Scientist: A phenylalanine on one of the target's helices lies amid several hydrophobic side chains of our 64-residue minibinder. The target is a GrpB family protein from an uncultured Campylobacter species.

Target sequence: MSNKLLSMSLQELWRLFPIRLVPHDPRWGEYFRQEREILRGLLQDHGEIKIHHIGSTAVRGIWAKPIVDILIECSDIAAAKQRLIEAGYLVMSEKGSRCSLNKGYTEAGFAERVFHVHLRNFGDADEIFFRDFLRANADIAERY

Starting binder: MTKEELEELKQKLNGMSIQELYEYAIKRFPFLAENPNAFIDFQRSFKSSEDLKELIIALAKRKS

The two are predicted to dock like this:
Amino acid sequence: MSNKLLSMSLQELWRLFPIRLVPHDPRWGEYFRQEREILRGLLQDHGEIKIHHIGSTAVRGIWAKPIVDILIECSDIAAAKQRLIEAGYLVMSEKGSRCSLNKGYTEAGFAERVFHVHLRNFGDADEIFFRDFLRANADIAERY
Amino acid sequence: MTKEELEELKQKLNGMSIQELYEYAIKRFPFLAENPNAFIDFQRSFKSSEDLKELIIALAKRKS
Repeated sequence: MSNKLLSMSLQELWRLFPIRLVPHDPRWGEYFRQEREILRGLLQDHGEIKIHHIGSTAVRGIWAKPIVDILIECSDIAAAKQRLIEAGYLVMSEKGSRCSLNKGYTEAGFAERVFHVHLRNFGDADEIFFRDFLRANADIAERY
Repeated sequence: MTKEELEELKQKLNGMSIQELYEYAIKRFPFLAENPNAFIDFQRSFKSSEDLKELIIALAKRKS
């Protein structure tokens, strides 16, 4: 499959998908929970999985790009990748066993809900630790 | 990690500029720069040498 987005120049992509930071939006948690249920359904036959909201949209009190990052720990990354592709996700990057995909990058720009899904082996939890570290600091800042 | 390893790391980091700390963090913990969004979050959240050192130390303790 050729995606029209894949044929666009870098300048065209920057115009269509501007990078900007916005204040925290509690709707991001809602978007995560809804997408989590969709992802559970898509991967129900892929053994045990763990699905986490990560990144700055998972941290109250900090500015973030309005892109909901989701980390999935799963035993068969290749199978999960293929199932997400069939469901409309686009592969964004692959490095070793790690795979990242996106949804919500449209020919008309960002959809209302934009997701990055990161497929990882169990225990590959650096981003979860990073989220928790940021949450601890955000909590401290908000108390003052 | 041992107390000796921790102190050695702290002394190493204390000798670095903020730019060197960013480069060190990314080299040792590549997930911080795996994609542009993660990298922007990392840079924006850790603007001082002290915050970067605190993060690097926390990540090193977790990995050891």

Colleague: That is target F130, with F129 and F133 nearby. Everything said here about structures and binding comes from computational predictions, not measurements.

Scientist: The first trial is L55E+L59V. Binder L55 rests on target F130 and F133, and binder L59 on target F129. What happens?

Colleague: The variant is predicted to bind worse and has no reliable pose. Adding charge and shortening a side chain probably suit these aromatic rings poorly, though the two effects aren't separated.

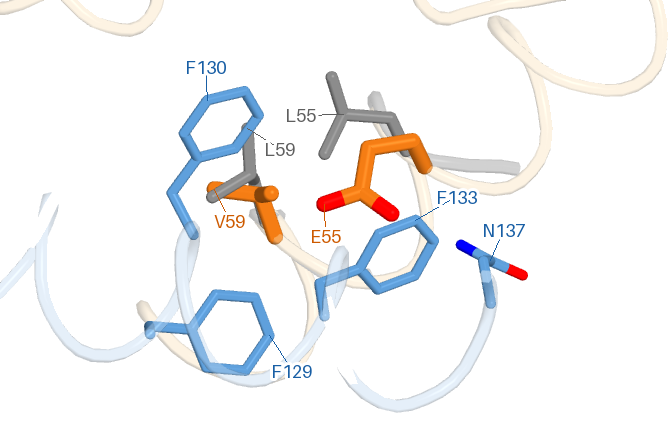
L55E+L59V is overlaid on the earlier pose near target F129, F130 and F133, with old side chains gray, new ones orange and target residues blue. These views use one predicted model apiece and draw its polar contacts as dashes; some don't hold up in repeat predictions, and the text doesn't count them.

Scientist: And E34R+R62Q? Binder E34 forms a salt bridge with target R98, close to target E127. Binder R62 meets the target's D126, F129 and A125 backbone.

Colleague: Together they are predicted to destabilize the complex, leaving its arrangement uncertain. Each removes a charge pairing, so either could be responsible.

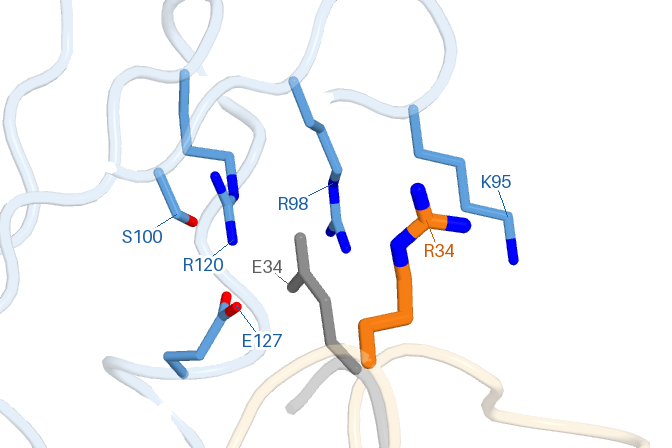
E34R is overlaid on the earlier pose near target R98, R120 and E127.

Scientist: What about F31R? That ring lies against target D126 and F130.

Colleague: It is predicted to bind worse, without a dependable placement. The spot seems to prefer a hydrophobic ring despite the neighboring acid.

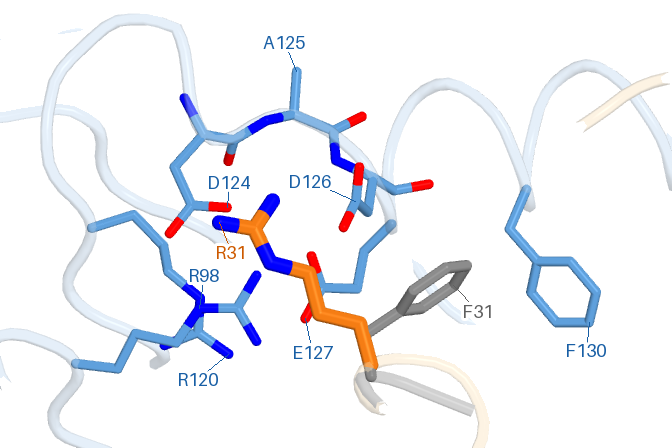
F31R is overlaid on the earlier pose near target D126, E127 and F130.

Scientist: In I26L+E54K, binder I26 has no consistent target contact, while binder E54 leans on target F133.

Colleague: This pair is predicted to bind far better and becomes the best design so far. Binder K54 still touches target F133 and adds a hydrogen bond to target N137. Binder N35 and N37 gain hydrogen bonds to target E127 and D69, respectively. Binder L26 makes no lasting contact, but could contribute through the fold.

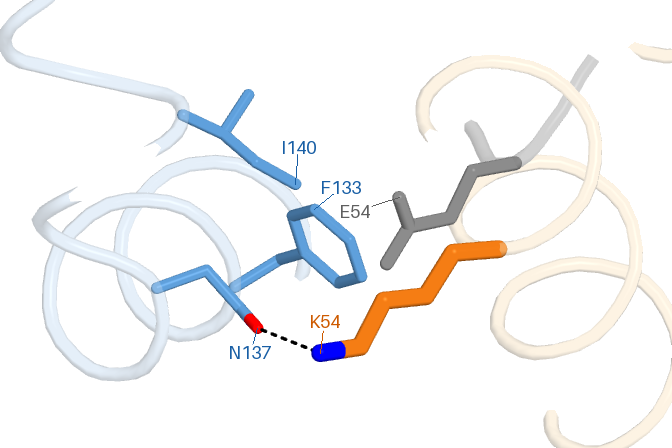
E54K is shown with target F133, N137 and I140.

Scientist: From there, K54M+L55M? The lysine contacts target F133 and N137, the leucine target F130 and F133.

Colleague: Predicted binding is worse. Binder M55 also reaches target F129, but binder M54 lacks the hydrogen bond, and binder L32 and A38 leave target F130. Those losses may outweigh the gains.

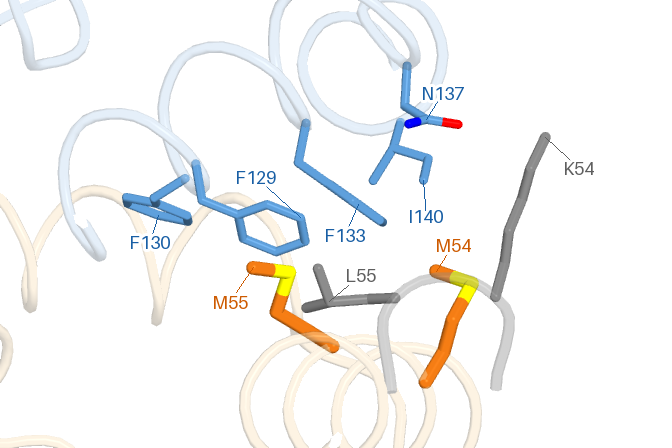
K54M+L55M is shown with target F129, F130, F133 and N137.

Scientist: How about D51L+R62K? Binder D51 touches target I140 and pairs with target R143. Binder R62 lies against target F129 and pairs with target D126.

Colleague: These mutations are predicted to destabilize the complex. The lysine keeps its salt bridge, while the leucine meets target F133, N137 and I140 but cannot pair with the arginine. That may be part of the cost.

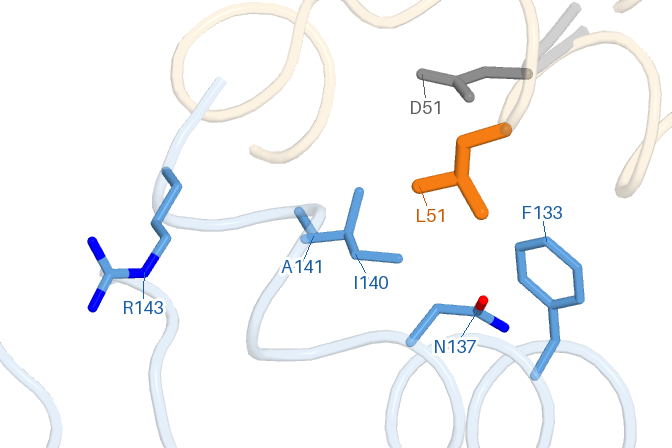
D51L is shown with target F133, N137, I140 and R143.

Scientist: And R62K alone, at that same contact with target D126 and F129?

Colleague: It is predicted to bind worse. Lysine touches target F129 but here loses the salt bridge. Arginine's longer, broader side chain probably serves both partners more readily.

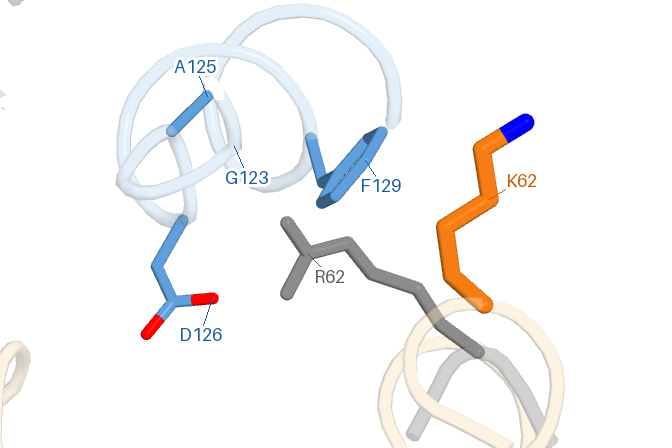
R62K is shown with target D126 and F129.

Scientist: F46V changes a loop residue nestled against target F130, F133, L134 and I140.

Colleague: That is predicted to destabilize the complex greatly, and no clear pose emerges. Valine is probably too small to span this hydrophobic patch.

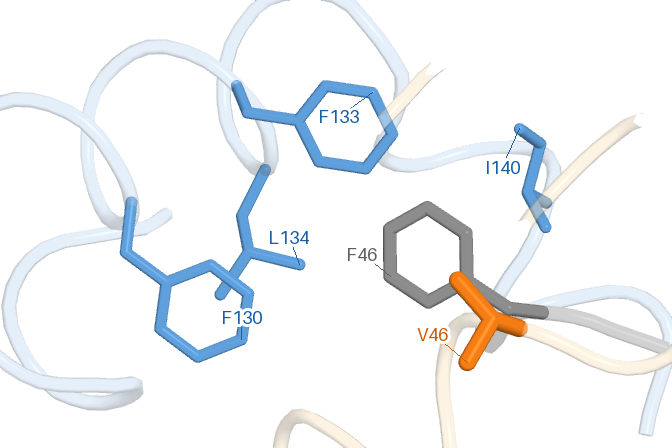
F46V is shown with target F130, F133, L134 and I140.

Scientist: What of D41N? The aspartate hydrogen-bonds to target S56 and touches target F130 and L134.

Colleague: It is predicted to bind far worse, with no trustworthy placement. Since the size hardly changes, the charge or the paired acceptor oxygens likely matter.

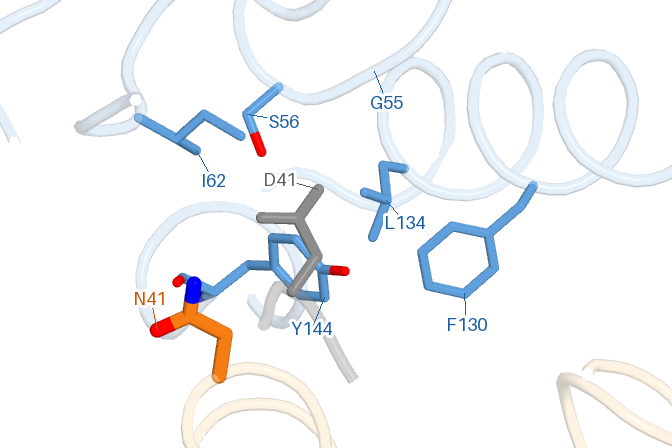
D41N is shown with target S56, F130 and L134.

Scientist: And A38Y, where the alanine sits against target F130?

Colleague: Predicted binding is again far worse, and the pose is unresolved. There may be no room for tyrosine.

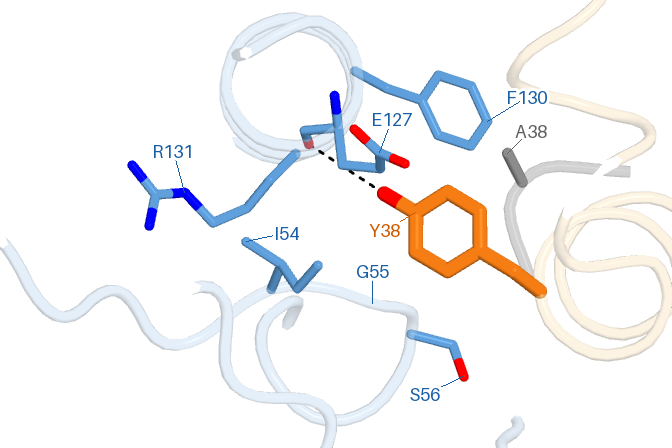
A38Y is shown with target S56, E127 and F130.

Scientist: R44M replaces an arginine that touches target W63 and Y144 and hydrogen-bonds to that tryptophan's backbone.

Colleague: The mutation is predicted to destabilize the complex. Methionine settles on target L21 instead, and other contacts rearrange. This edge may prefer a long polar side chain.

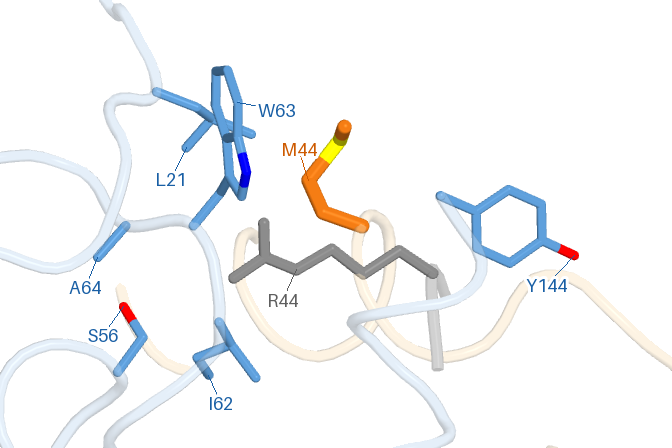
R44M is shown with target L21, W63 and Y144.

Scientist: What about K27E+S45Q? Binder K27 has no regular target partner, and binder S45 touches target I140.

Colleague: The pair is predicted to stabilize the complex, so both carry forward. Binder Q45 reaches target I62, although hydrogen bonds to target K65 and W63 disappear. Glutamine's reach may help, but so may the charge reversal.

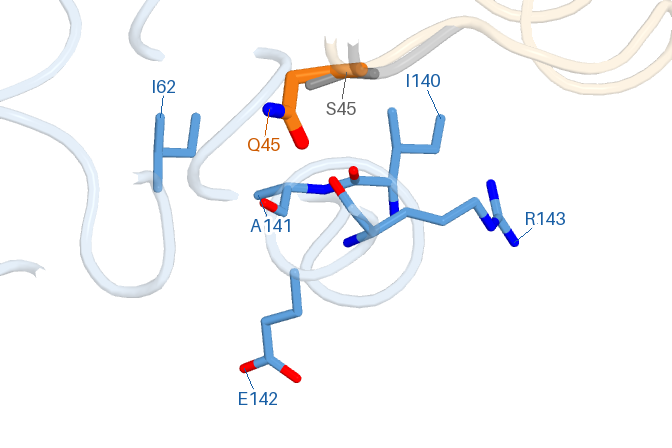
S45Q is shown with target I62 and I140.

Scientist: Then F42L? That phenylalanine only grazes target F130.

Colleague: It is predicted to bind better and joins the best design so far. Leucine also just brushes the ring, while binder D41 gains contact with target I62 and other packing is lost. The contacts don't clearly explain the gain.

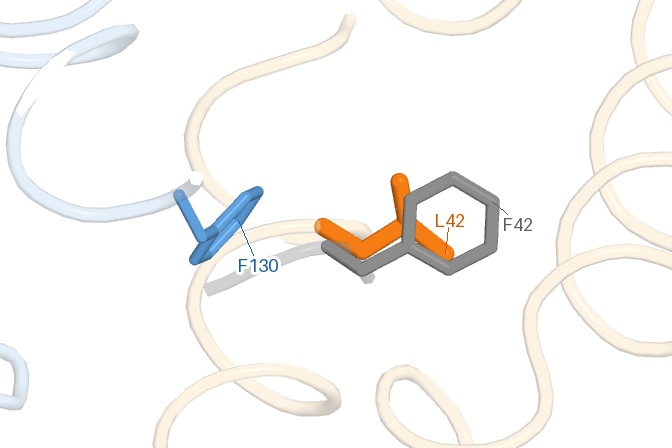
F42L is shown with target F130.

Scientist: L42F+K63H restores that ring beside target F130 and replaces a lysine that now has no stable target contact.

Colleague: This version is predicted to bind worse, even though binder H63 hydrogen-bonds to target D126. Given the previous trial, the reversion plausibly contributes.

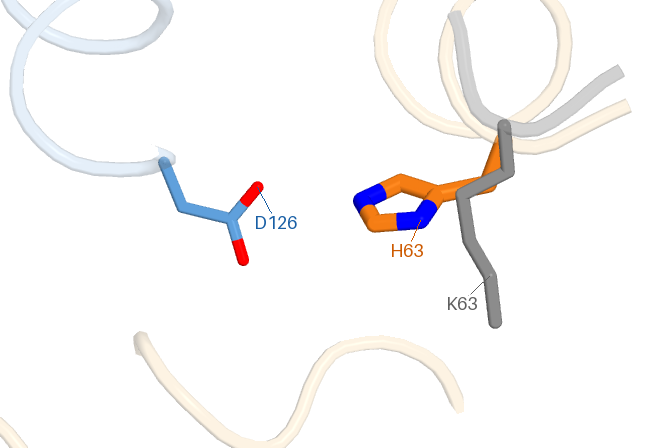
K63H is shown with target D126.

Scientist: How does R62K fare in the present design? The arginine still touches target F129 and pairs with target D126.

Colleague: Here it is predicted to bind far worse, with no convincing pose. Positive charge alone apparently isn't enough.

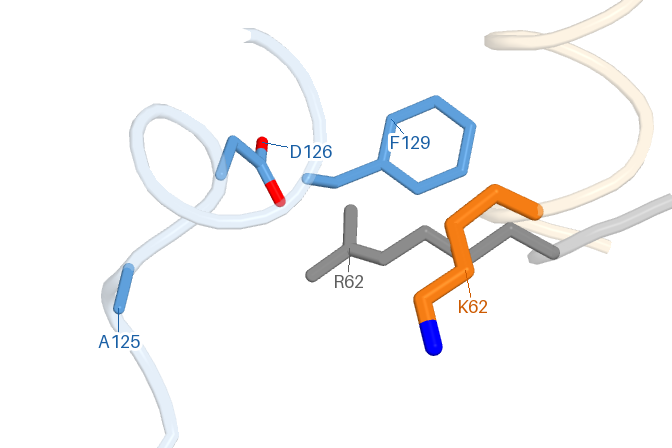
R62K is shown with target A125, D126 and F129.

Scientist: And F46V+D51M? The phenylalanine covers target F130, F133, L134 and I140, and the aspartate meets target I140 and R143.

Colleague: They are predicted to destabilize the complex. The binder shifts, and both new side chains touch only target F133. Reduced packing and the missing salt bridge could both matter.

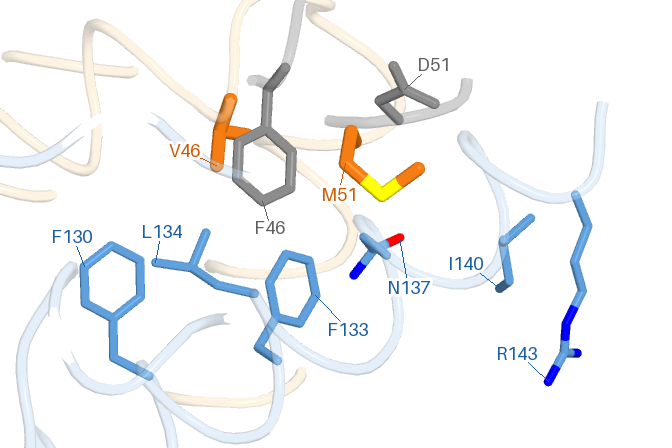
F46V+D51M is shown with target F130, F133, I140 and R143.

Scientist: What about D51L alone, replacing that partner of target I140 and R143?

Colleague: It is predicted to bind far worse. Leucine lies against target F133 and N137, the salt bridge is gone, and binder L32 and N35 lose contacts too. The charge pair may help hold the binder in register.

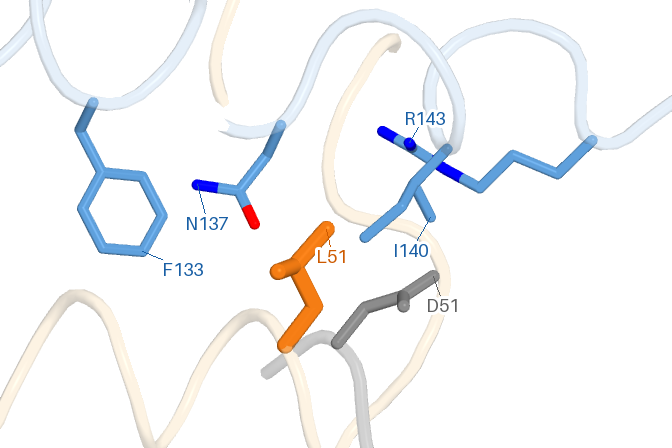
D51L is shown with target F133, N137, I140 and R143.

Scientist: Which design comes out best overall?

Colleague: The one carrying I26L+K27E+F42L+S45Q+E54K. It is predicted to bind far better than the start, with a confidently modelled interface.

Its sequence is: MTKEELEELKQKLNGMSIQELYEYALERFPFLAENPNAFIDLQRQFKSSEDLKKLIIALAKRKS

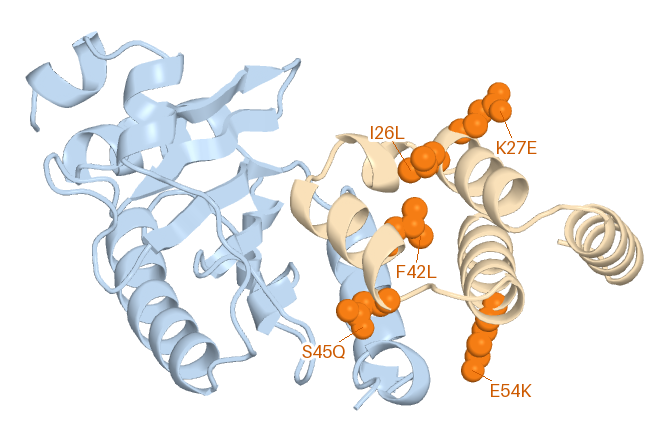
The final complex shows the target in pale blue and the binder in pale orange, with side chains that differ from the start as orange spheres.

Scientist: So what does this target want from a binder?

Colleague: The predictions favor hydrophobic cover over target F129, F130 and F133. On the binder, that means aromatic rings at 31 and 46, leucines at 32, 55 and 59, and small side chains at 38 and 58, though 32 and 58 go untested.

Around that patch, they favor specific polar partners: binder D41 with target S56, binder D51 with target R143, and binder R62 with target D126. Binder R44 is worth keeping, and leucine is preferred to phenylalanine at 42. Binder K54 and Q45 also belong to the favored design, though each arrives with a second mutation.

The predictions argue against putting charge in place of the hydrophobic cover, adding bulk at binder position 38, shrinking 46, or trading salt bridges for nonpolar contact. Even conservative swaps such as D41N and R62K can be predicted to bind far worse.